# Mutating an antibody Fv against an McjB C-terminal domain protein

The Fv covered a protruding, largely hydrophobic loop, the strands beside it and the edges of nearby helices. This surface belonged to a microcin J25-processing protein McjB C-terminal domain-containing protein from Actinomycetes.

Target sequence: MNRPLDAARPRLSPRRRLPARTAVAAACLLARLSPRHLRAVLSLLRRGARPATHDQALAARRDVTATSTLCAGRYCLQRSLAVVLLCRLRGTWPAWCTGVRMPPFAAHAWVEVDGRPVGEPEDVATYHVLITVPPK

Starting Fv: VH: EVQLVESGGGLVQPGRSLRLSCTTSGFTFSKFGMSWFRQAPGKGLEWVGFIENSSYGSTAEYAAFVKGRFTISRDDSRSIAYLQMTSLKPEDTAVYYCSRQLDPKDLNEYWGQGTLVTVSS VL: DILMTQTPLSLSVTPGQPASISCKSSQSLLYWGVLNPLYWYLQKPGQSPQLLIYEASKRASGVPERFSGSGSGTDFTLKIRRVEAEDVGVYYCMQVLQTPLTFGQGTKVEIK

Predicted structure:
């Protein structure tokens, strides 16, 4: 082959792909809510879920980005929401976080386990947290 | 322990060029955006531009008065930010400051001491 | 461009008395219903500017509690509960919501 590439991961099976697509669709709807309503909805949804492990949150993140080019790209709010929703479908909850940095002004959304961002570049530590919905 | 030191200022004739340096220490330079500001003698503060960290491609933005005359760049391996000024005008006479983006860990935005640029014949 | 307007432009204060500086923006700075990206700086005589307040109301590290920021949207206020001699200098507000970043004109605070 002219350009051998490492096969990082196989495509998701239908059993993994459908829940991930469902979580992405729901996340896109939730992303339209005001911060007050979003916090309230997420606080309700986390009820009954166990705290996620880092591996569980990372696996959910990988499934979300594998099934959605939107969530693989710059749509961090939708991605972070899809990750928590998918974790919830699997019985767990990571901390959902939003934050800002400035100057220059930028906003970001991500998930954390035990205070560590999951699947994020190191510069996420330079963000000031605005809103978080942690495990109960 | 965070330090920023501007250098490269001086007296230059209109139409000439000058490169300012902002040498930094005491933090992980590559993780932060950097800004340039200026203050004409006896006047208020004015934003010149900023440059993003490398995670965002080190892209720069500028105030309108720059009109393509200034270029902001960075060298992450040496922890230095640069302001390349060309086609200098008397109205560019000012003290120039560099500044590090606010860090949530130390809750501060650090500024250098400034370097004076005088554009006069 | 977001225009920032400070009042007053000059303020003479007896030591121990309060001081208040207003900053108004030409458009709302409120981001996502929760954040006001508005900074306050002090430039003491002969020094570079130093950050006092970020996000309209949060004190930077090492800033005395006598400094407080408040306001939202277009109207912001910096208050000094009891002015001390070391508080002399020029105070600036700056919006950091969008480029170009813009400052108010400055407020010179003096002790009388």
């Amino acid at each position: 082959m002219n350009r051998p590439l490492d096969a990082a991961r196989p495509r998701l099976s239908p059993r993994r792909r459908l829940p991930a697509r469902t979580a992405v669709a729901a996340a896109c709807l939730l992303a339209r809510l005001s911060p007050r309503h979003l916090r309230a909805v997420l606080s309700l949804l986390r009820r009954g879920a166990r705290p996620a492990t880092h591996d569980q949150a990372l696996a959910a993140r990988r499934d979300v980005t594998a099934t959605s080019t939107l969530c693989a790209g710059r749509y961090c709010l939708q991605r972070s929401l899809a990750v928590v929703l998918l974790c919830r479908l699997r019985g767990t909850w990571p901390a959902w976080c939003t934050g800002v940095r400035m100057p220059p002004f930028a906003a970001h959304a991500w998930v954390e386990v035990d205070g560590r961002p999951v699947g994020e570049p190191e510069d996420v530590a330079t963000y000031h947290v605005l809103i978080t919905v942690p495990p109960k | 322990e965070v330090q920023l030191v501007e250098s490269g200022g001086g007296l230059v004739q209109p139409g000439r060029s000058l490169r300012l340096s902002c040498t930094t220490s005491g933090f992980t330079f590559s993780k932060f955006g950097m800004s340039w500001f200026r203050q004409a003698p006896g006047k208020g503060l004015e934003w010149v531009g900023f440059i993003e960290n490398s995670s965002y491609g080190s892209t720069a933005e500028y105030a309108a008065f720059v009109k393509g005359r200034f270029t902001i760049s960075r060298d992450d391996s040496r922890s230095i930010a640069y302001l390349q000024m060309t086609s200098l005008k008397p109205e560019d006479t000012a003290v120039y400051y560099c500044s590090r983006q606010l860090d949530p860990k130390d809750l501060n935005e650090y500024w250098g001491q400034g370097t004076l640029v005088t554009v006069s014949s | 461009d977001i225009l920032m307007t400070q009042t007053p432009l000059s303020l003479s204060v007896t030591p121990g008395q309060p001081a208040s500086i207003s900053c108004k923006s030409s458009q709302s700075l409120l981001y996502w219903g929760v954040l006001n990206p508005l900074y306050w700086y002090l430039q003491k005589p002969g020094q570079s500017p130093q950050l006092l307040i970020y996000e309209a109301s949060k004190r930077a590290s090492g800033v005395p509690e006598r400094f407080s920021g408040s306001g939202s949207g277009t109207d912001f206020t910096l208050k000094i509960r009891r002015v001390e001699a070391e508080d002399v200098g020029v105070y600036y507000c700056m919006q950091v919501l969008q480029t170009p970043l813009t400052f108010g004109q400055g407020t010179k605070v003096e002790i009388k």

Binder residues carry HC (heavy chain) or LC (light chain) and are numbered sequentially along each chain; unprefixed residues are the target's. At the start, the LC lay against V100, M102 and F105, while the HC reached R101, P104 and T126 to H128. The structures and binding effects described here, however plausible, were computed rather than measured.

## HC K31->Y and LC W32->F

When HC K31->Y and LC W32->F entered the starting design, our first incumbent, predicted binding declined. The CDR-H1 tyrosine rested on E122 and D123, which the lysine had only grazed. In CDR-L1, phenylalanine kept the tryptophan's contacts with P35 and I131 but lost T98, so the smaller ring may have underfilled that patch.

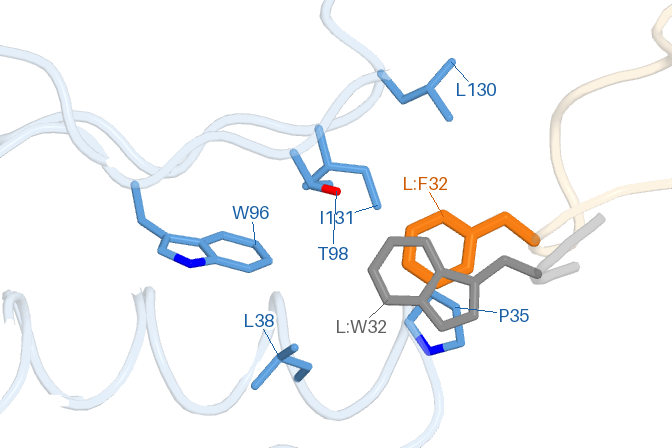
LC W32->F near P35, T98 and I131, with the old side chain gray, the new one orange and target residues blue. The close-ups each come from a single predicted structure, whose polar contacts are dashed; the text follows the consensus of the predictions, so the two can differ.

## HC D103->K and HC E109->F

Consider HC D103->K with HC E109->F, which left modelled binding about the same. In CDR-H3, the lysine traded a glancing contact with H128 for one with T126, and the phenylalanine settled against P103. New hydrogen bonds to R101 and D123 may have offset lost packing on H128 and the lost bond from LC Y39 to the M102 backbone.

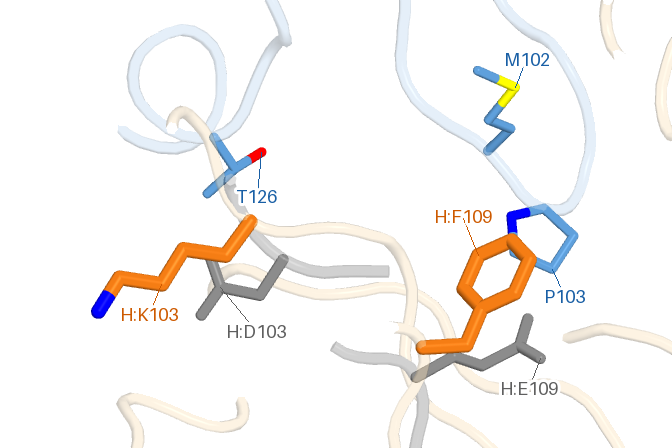
HC D103->K and HC E109->F with M102, P103 and T126.

## LC P37->F and LC Y54->V

Relative to the incumbent, LC P37->F with LC Y54->V weakened the predicted association. The CDR-L1 proline had sat against M102 and F105, whereas phenylalanine met V100 instead. In the framework, valine fell short of H128, which the tyrosine had reached. Either loss could have mattered.

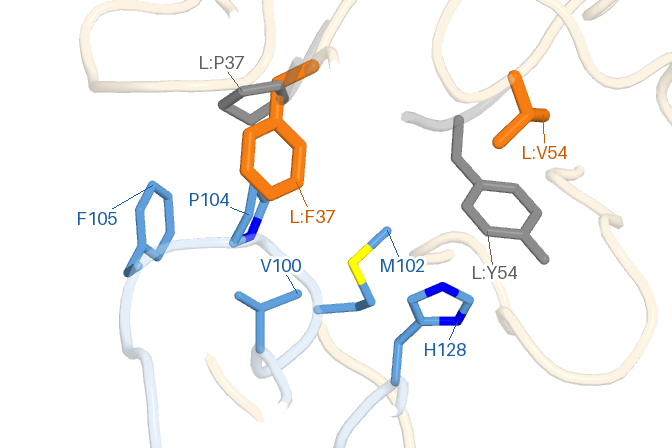
LC P37->F and LC Y54->V with V100, M102, F105 and H128.

## LC L35->F and LC Y39->K

In this binder, LC L35->F with LC Y39->K reduced computed binding. Phenylalanine added M102 to the leucine's contacts with V100, F105 and L130. The lysine, also in CDR-L1, found no stable partner, giving up the tyrosine's packing on M102 and P103 and its backbone hydrogen bond. A charge probably suited this apolar loop poorly.

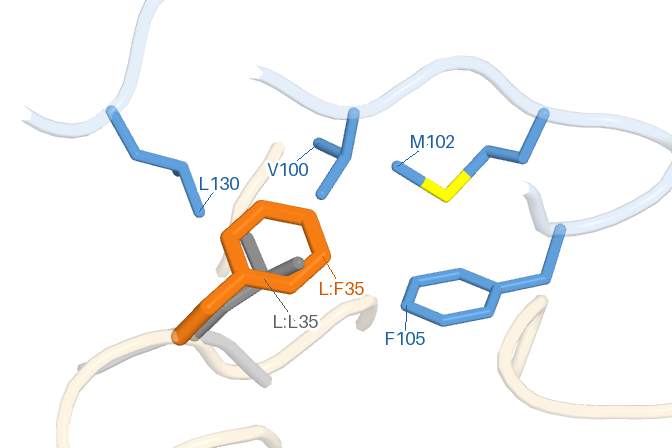
LC L35->F among V100, M102, F105 and L130.

## HC K31->L and LC G33->E

When HC K31->L and LC G33->E were introduced, predicted binding improved, and this mutant became the incumbent. Leucine lay against E122 and D123, where lysine, despite its complementary charge, had hardly engaged. The CDR-L1 glutamate reached P35, which glycine had not, and HC Q101 gained a hydrogen bond to T126. Added packing at either site could explain the gain.

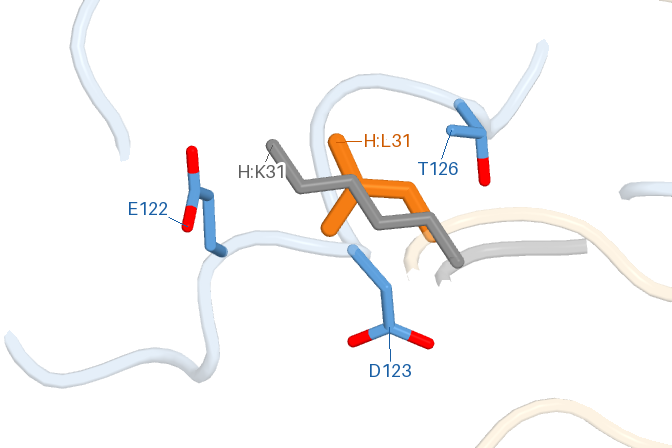
HC K31->L beside E122, D123 and T126.

## LC L35->Y

Consider LC L35->Y, which worsened expected binding. Tyrosine kept the leucine's partners and added M102, but LC P37 lost M102, LC V96 lost P103 and HC Q101 lost its bond to T126. The larger, more polar side chain seemed to gain contact at its neighbours' expense.

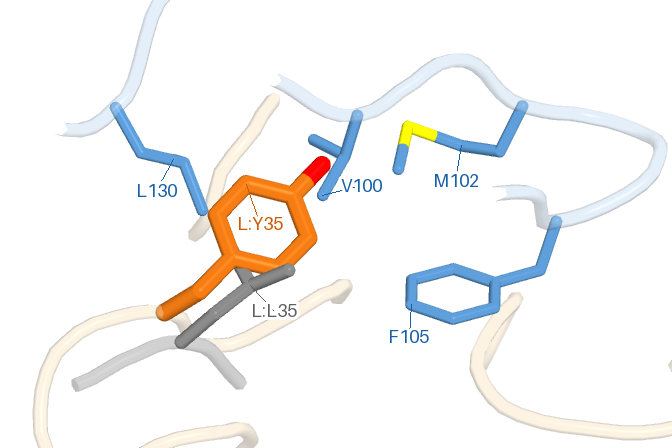
LC L35->Y among V100, M102, F105 and L130.

## HC L31->S and HC L102->F

Relative to the incumbent, HC L31->S with HC L102->F weakened the modelled association. Serine held D123 but lost E122, while the CDR-H3 phenylalanine simply preserved the leucine's main-chain hydrogen bond to M102. HC Q101 switched its bonding from T126 to R101 and the P103 backbone. Reduced cover of the acidic helix was one plausible cause.

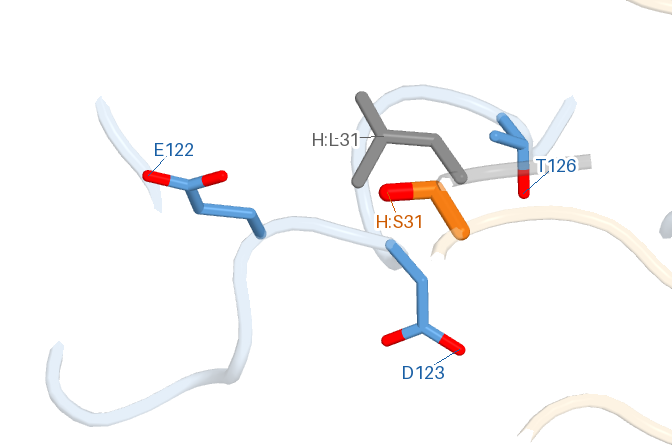
HC L31->S beside E122, D123 and T126.

## HC E52->D

In this binder, HC E52->D boosted predicted binding and was carried forward. The CDR-H2 aspartate kept the salt bridge to R101 and packed against P104, which the glutamate had ceased to do in the incumbent. Being one methylene shorter probably let the acid pair with the arginine while fitting more snugly against the loop.

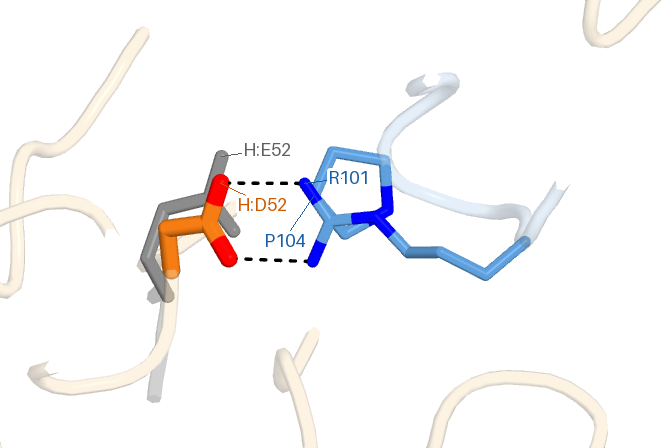
HC E52->D with R101 and P104.

## HC D52->Y and HC Y56->F

When HC D52->Y and HC Y56->F went into CDR-H2, computed binding held steady. The new tyrosine gave up the salt bridge but kept P104 and hydrogen-bonded to the F105 backbone. Phenylalanine, lacking a hydroxyl, lost the bond to Y127 and exchanged R3 and R101 for M1 and N2. R101 found new partners in HC N53 and the HC L31 backbone, perhaps compensating. The incumbent stayed.

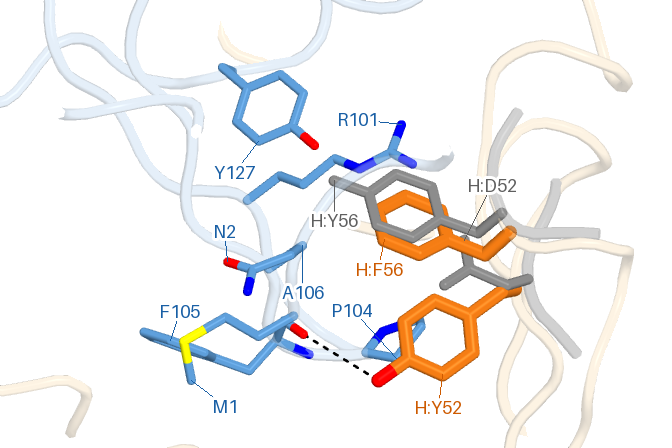
HC D52->Y and HC Y56->F with M1, N2, R101, P104, F105 and Y127.

## HC F50->D and HC E109->Q

Consider HC F50->D with HC E109->Q, which improved predicted binding and gave a new incumbent. The CDR-H2 aspartate touched P104 as the phenylalanine had, and the glutamine, like the glutamate, only brushed P103. HC Q101 gained M102 while HC P104 lost Y127. These small contact changes did not explain the improvement.

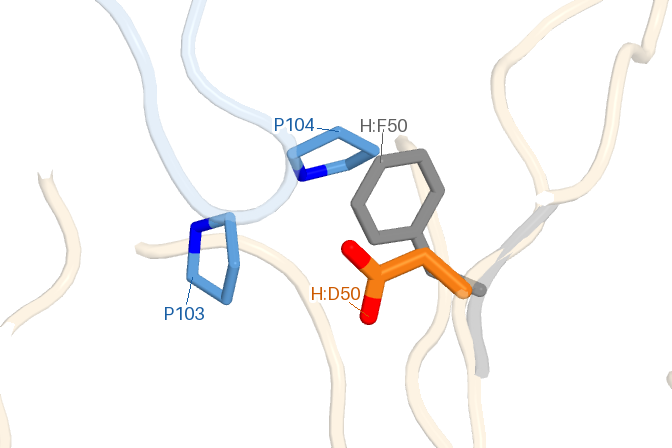
HC F50->D beside P103 and P104.

## HC D103->Q

Relative to the incumbent, HC D103->Q did not appreciably alter the predicted association. Glutamine lay against T126, whereas aspartate had merely skimmed H128. That gain may have been cancelled as HC Q101 left M102 and P103, and LC E33 lost a salt bridge it had by then formed with R36.

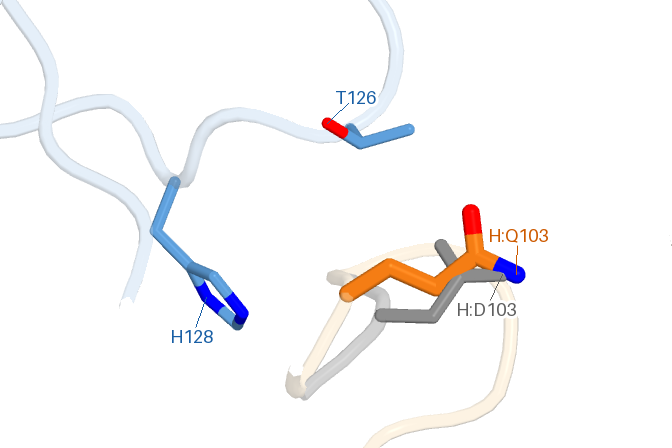
HC D103->Q with T126 and H128.

## LC Y54->L and LC V96->M

In this binder, LC Y54->L with LC V96->M left modelled binding essentially unchanged. Leucine lost H128, and the CDR-L3 methionine covered M102 and P103 much as valine had. LC Y39 lost its hydrogen bond, while LC Y31 gained V100 and L130. The framework contact with H128 thus looked dispensable here.

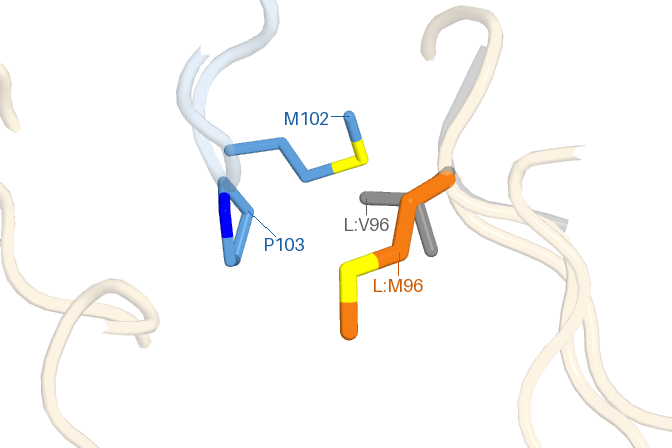
LC V96->M against M102 and P103.

## HC Y56->S and LC L35->F

When HC Y56->S and LC L35->F were introduced, expected binding held level. Serine replaced the tyrosine's contacts with R3, A106 and Y127 by a hydrogen bond to R101. Phenylalanine again reached M102, but LC P37 lost it, suggesting that packing was only redistributed. This tolerance made LC Y39->K the likelier cause of the earlier decline with this phenylalanine.

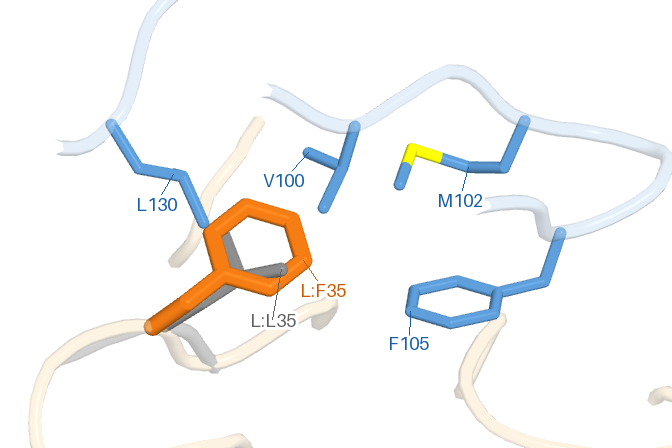
LC L35->F with V100, M102, F105 and L130.

## HC Y56->Q and LC L101->W

Consider HC Y56->Q with LC L101->W, which worsened computed binding. Glutamine swapped the tyrosine's contacts for a hydrogen bond to D123. The CDR-L3 tryptophan added P104 to the leucine's P103, but LC V96 came off P103 and LC L97 off F105. The bulky indole may have crowded the loop.

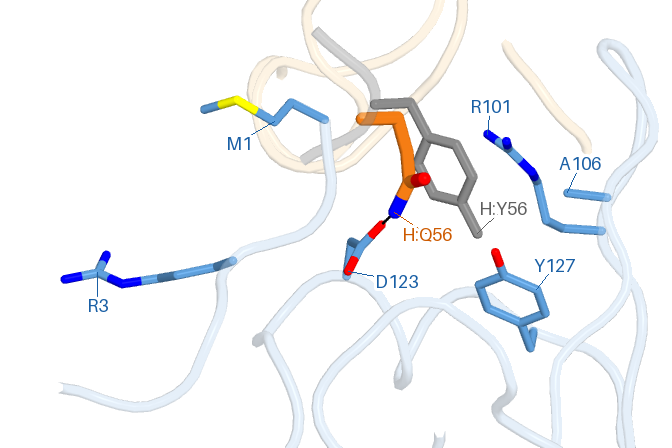
HC Y56->Q with R3, A106, D123 and Y127.

## HC Y56->W and LC P37->K

Relative to the incumbent, HC Y56->W with LC P37->K greatly weakened the predicted association. Tryptophan left R3 and A106 for R101 and hydrogen-bonded to D123 and Y127. Lysine kept F105 but lost M102, while HC Q101 and LC L35 also shed contacts with that loop. I suspected the flexible, charged lysine, although neither mutation was tested alone.

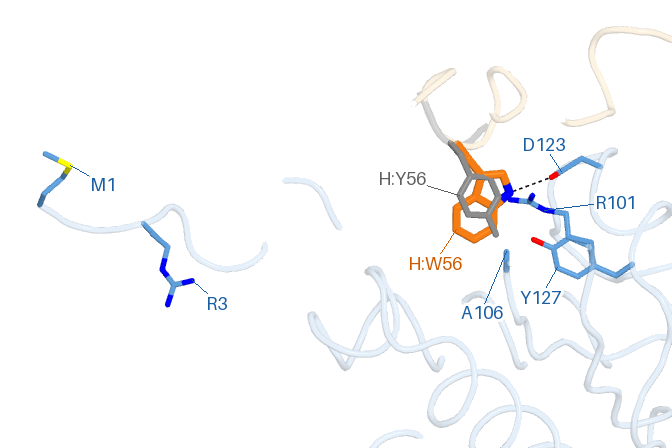
HC Y56->W with R3, R101, A106, D123 and Y127.

## LC E55->H and LC V96->W

In this binder, LC E55->H with LC V96->W made little difference to predicted binding. The CDR-L2 histidine packed against H128, which glutamate had scarcely reached, and tryptophan kept M102 while trading P103 for F105. HC L102 lost its main-chain bond to M102, so gains and losses perhaps balanced.

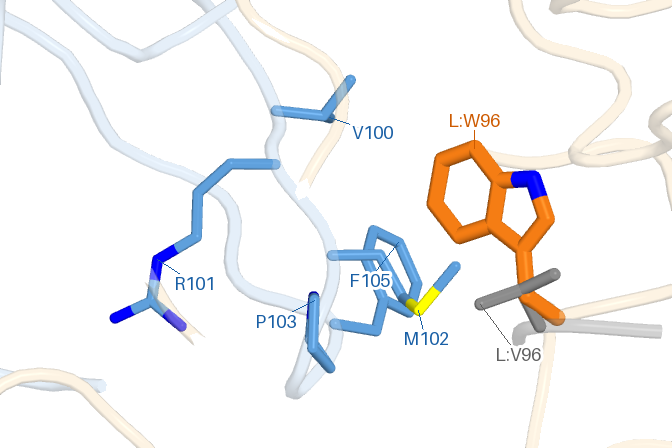
LC V96->W with M102, P103 and F105.

## What the target wanted

The best design carried HC K31->L, HC F50->D, HC E52->D, HC E109->Q and LC G33->E. Its interface was confidently modelled, and it was predicted to bind far better than the start.

Final Fv: VH: EVQLVESGGGLVQPGRSLRLSCTTSGFTFSLFGMSWFRQAPGKGLEWVGDIDNSSYGSTAEYAAFVKGRFTISRDDSRSIAYLQMTSLKPEDTAVYYCSRQLDPKDLNQYWGQGTLVTVSS VL: DILMTQTPLSLSVTPGQPASISCKSSQSLLYWEVLNPLYWYLQKPGQSPQLLIYEASKRASGVPERFSGSGSGTDFTLKIRRVEAEDVGVYYCMQVLQTPLTFGQGTKVEIK

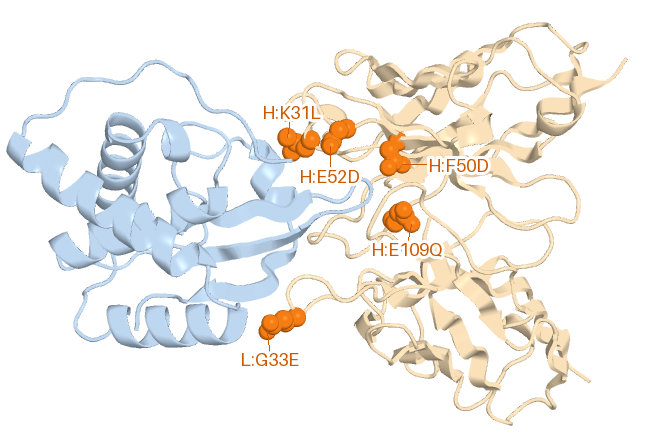
The final complex, with the target pale blue, the binder pale orange and mutated side chains as orange spheres.

The predictions favored an uncharged cradle around M102, P103 and F105: aromatics at LC Y31 and LC Y39, proline at LC P37, and leucines at LC L35 and LC L101. Alongside, the large ring of LC W32 spanned P35, T98 and I131, while HC Q101, HC L102 and HC P104 bridged from the loop to T126 and H128.

Around that core, they favored a short acid at HC D52 facing R101, the only gain isolated to one mutation. HC L31 against the acidic helix and LC E33 near P35 and R36 were favored as a pair, as were HC D50 and HC Q109. Substitutions at HC D103 and LC V96 were tolerated without benefit.

The predictions argued against lysine in the cradle, and extra bulk there never came with an improvement, even when the new side chain touched more of the target.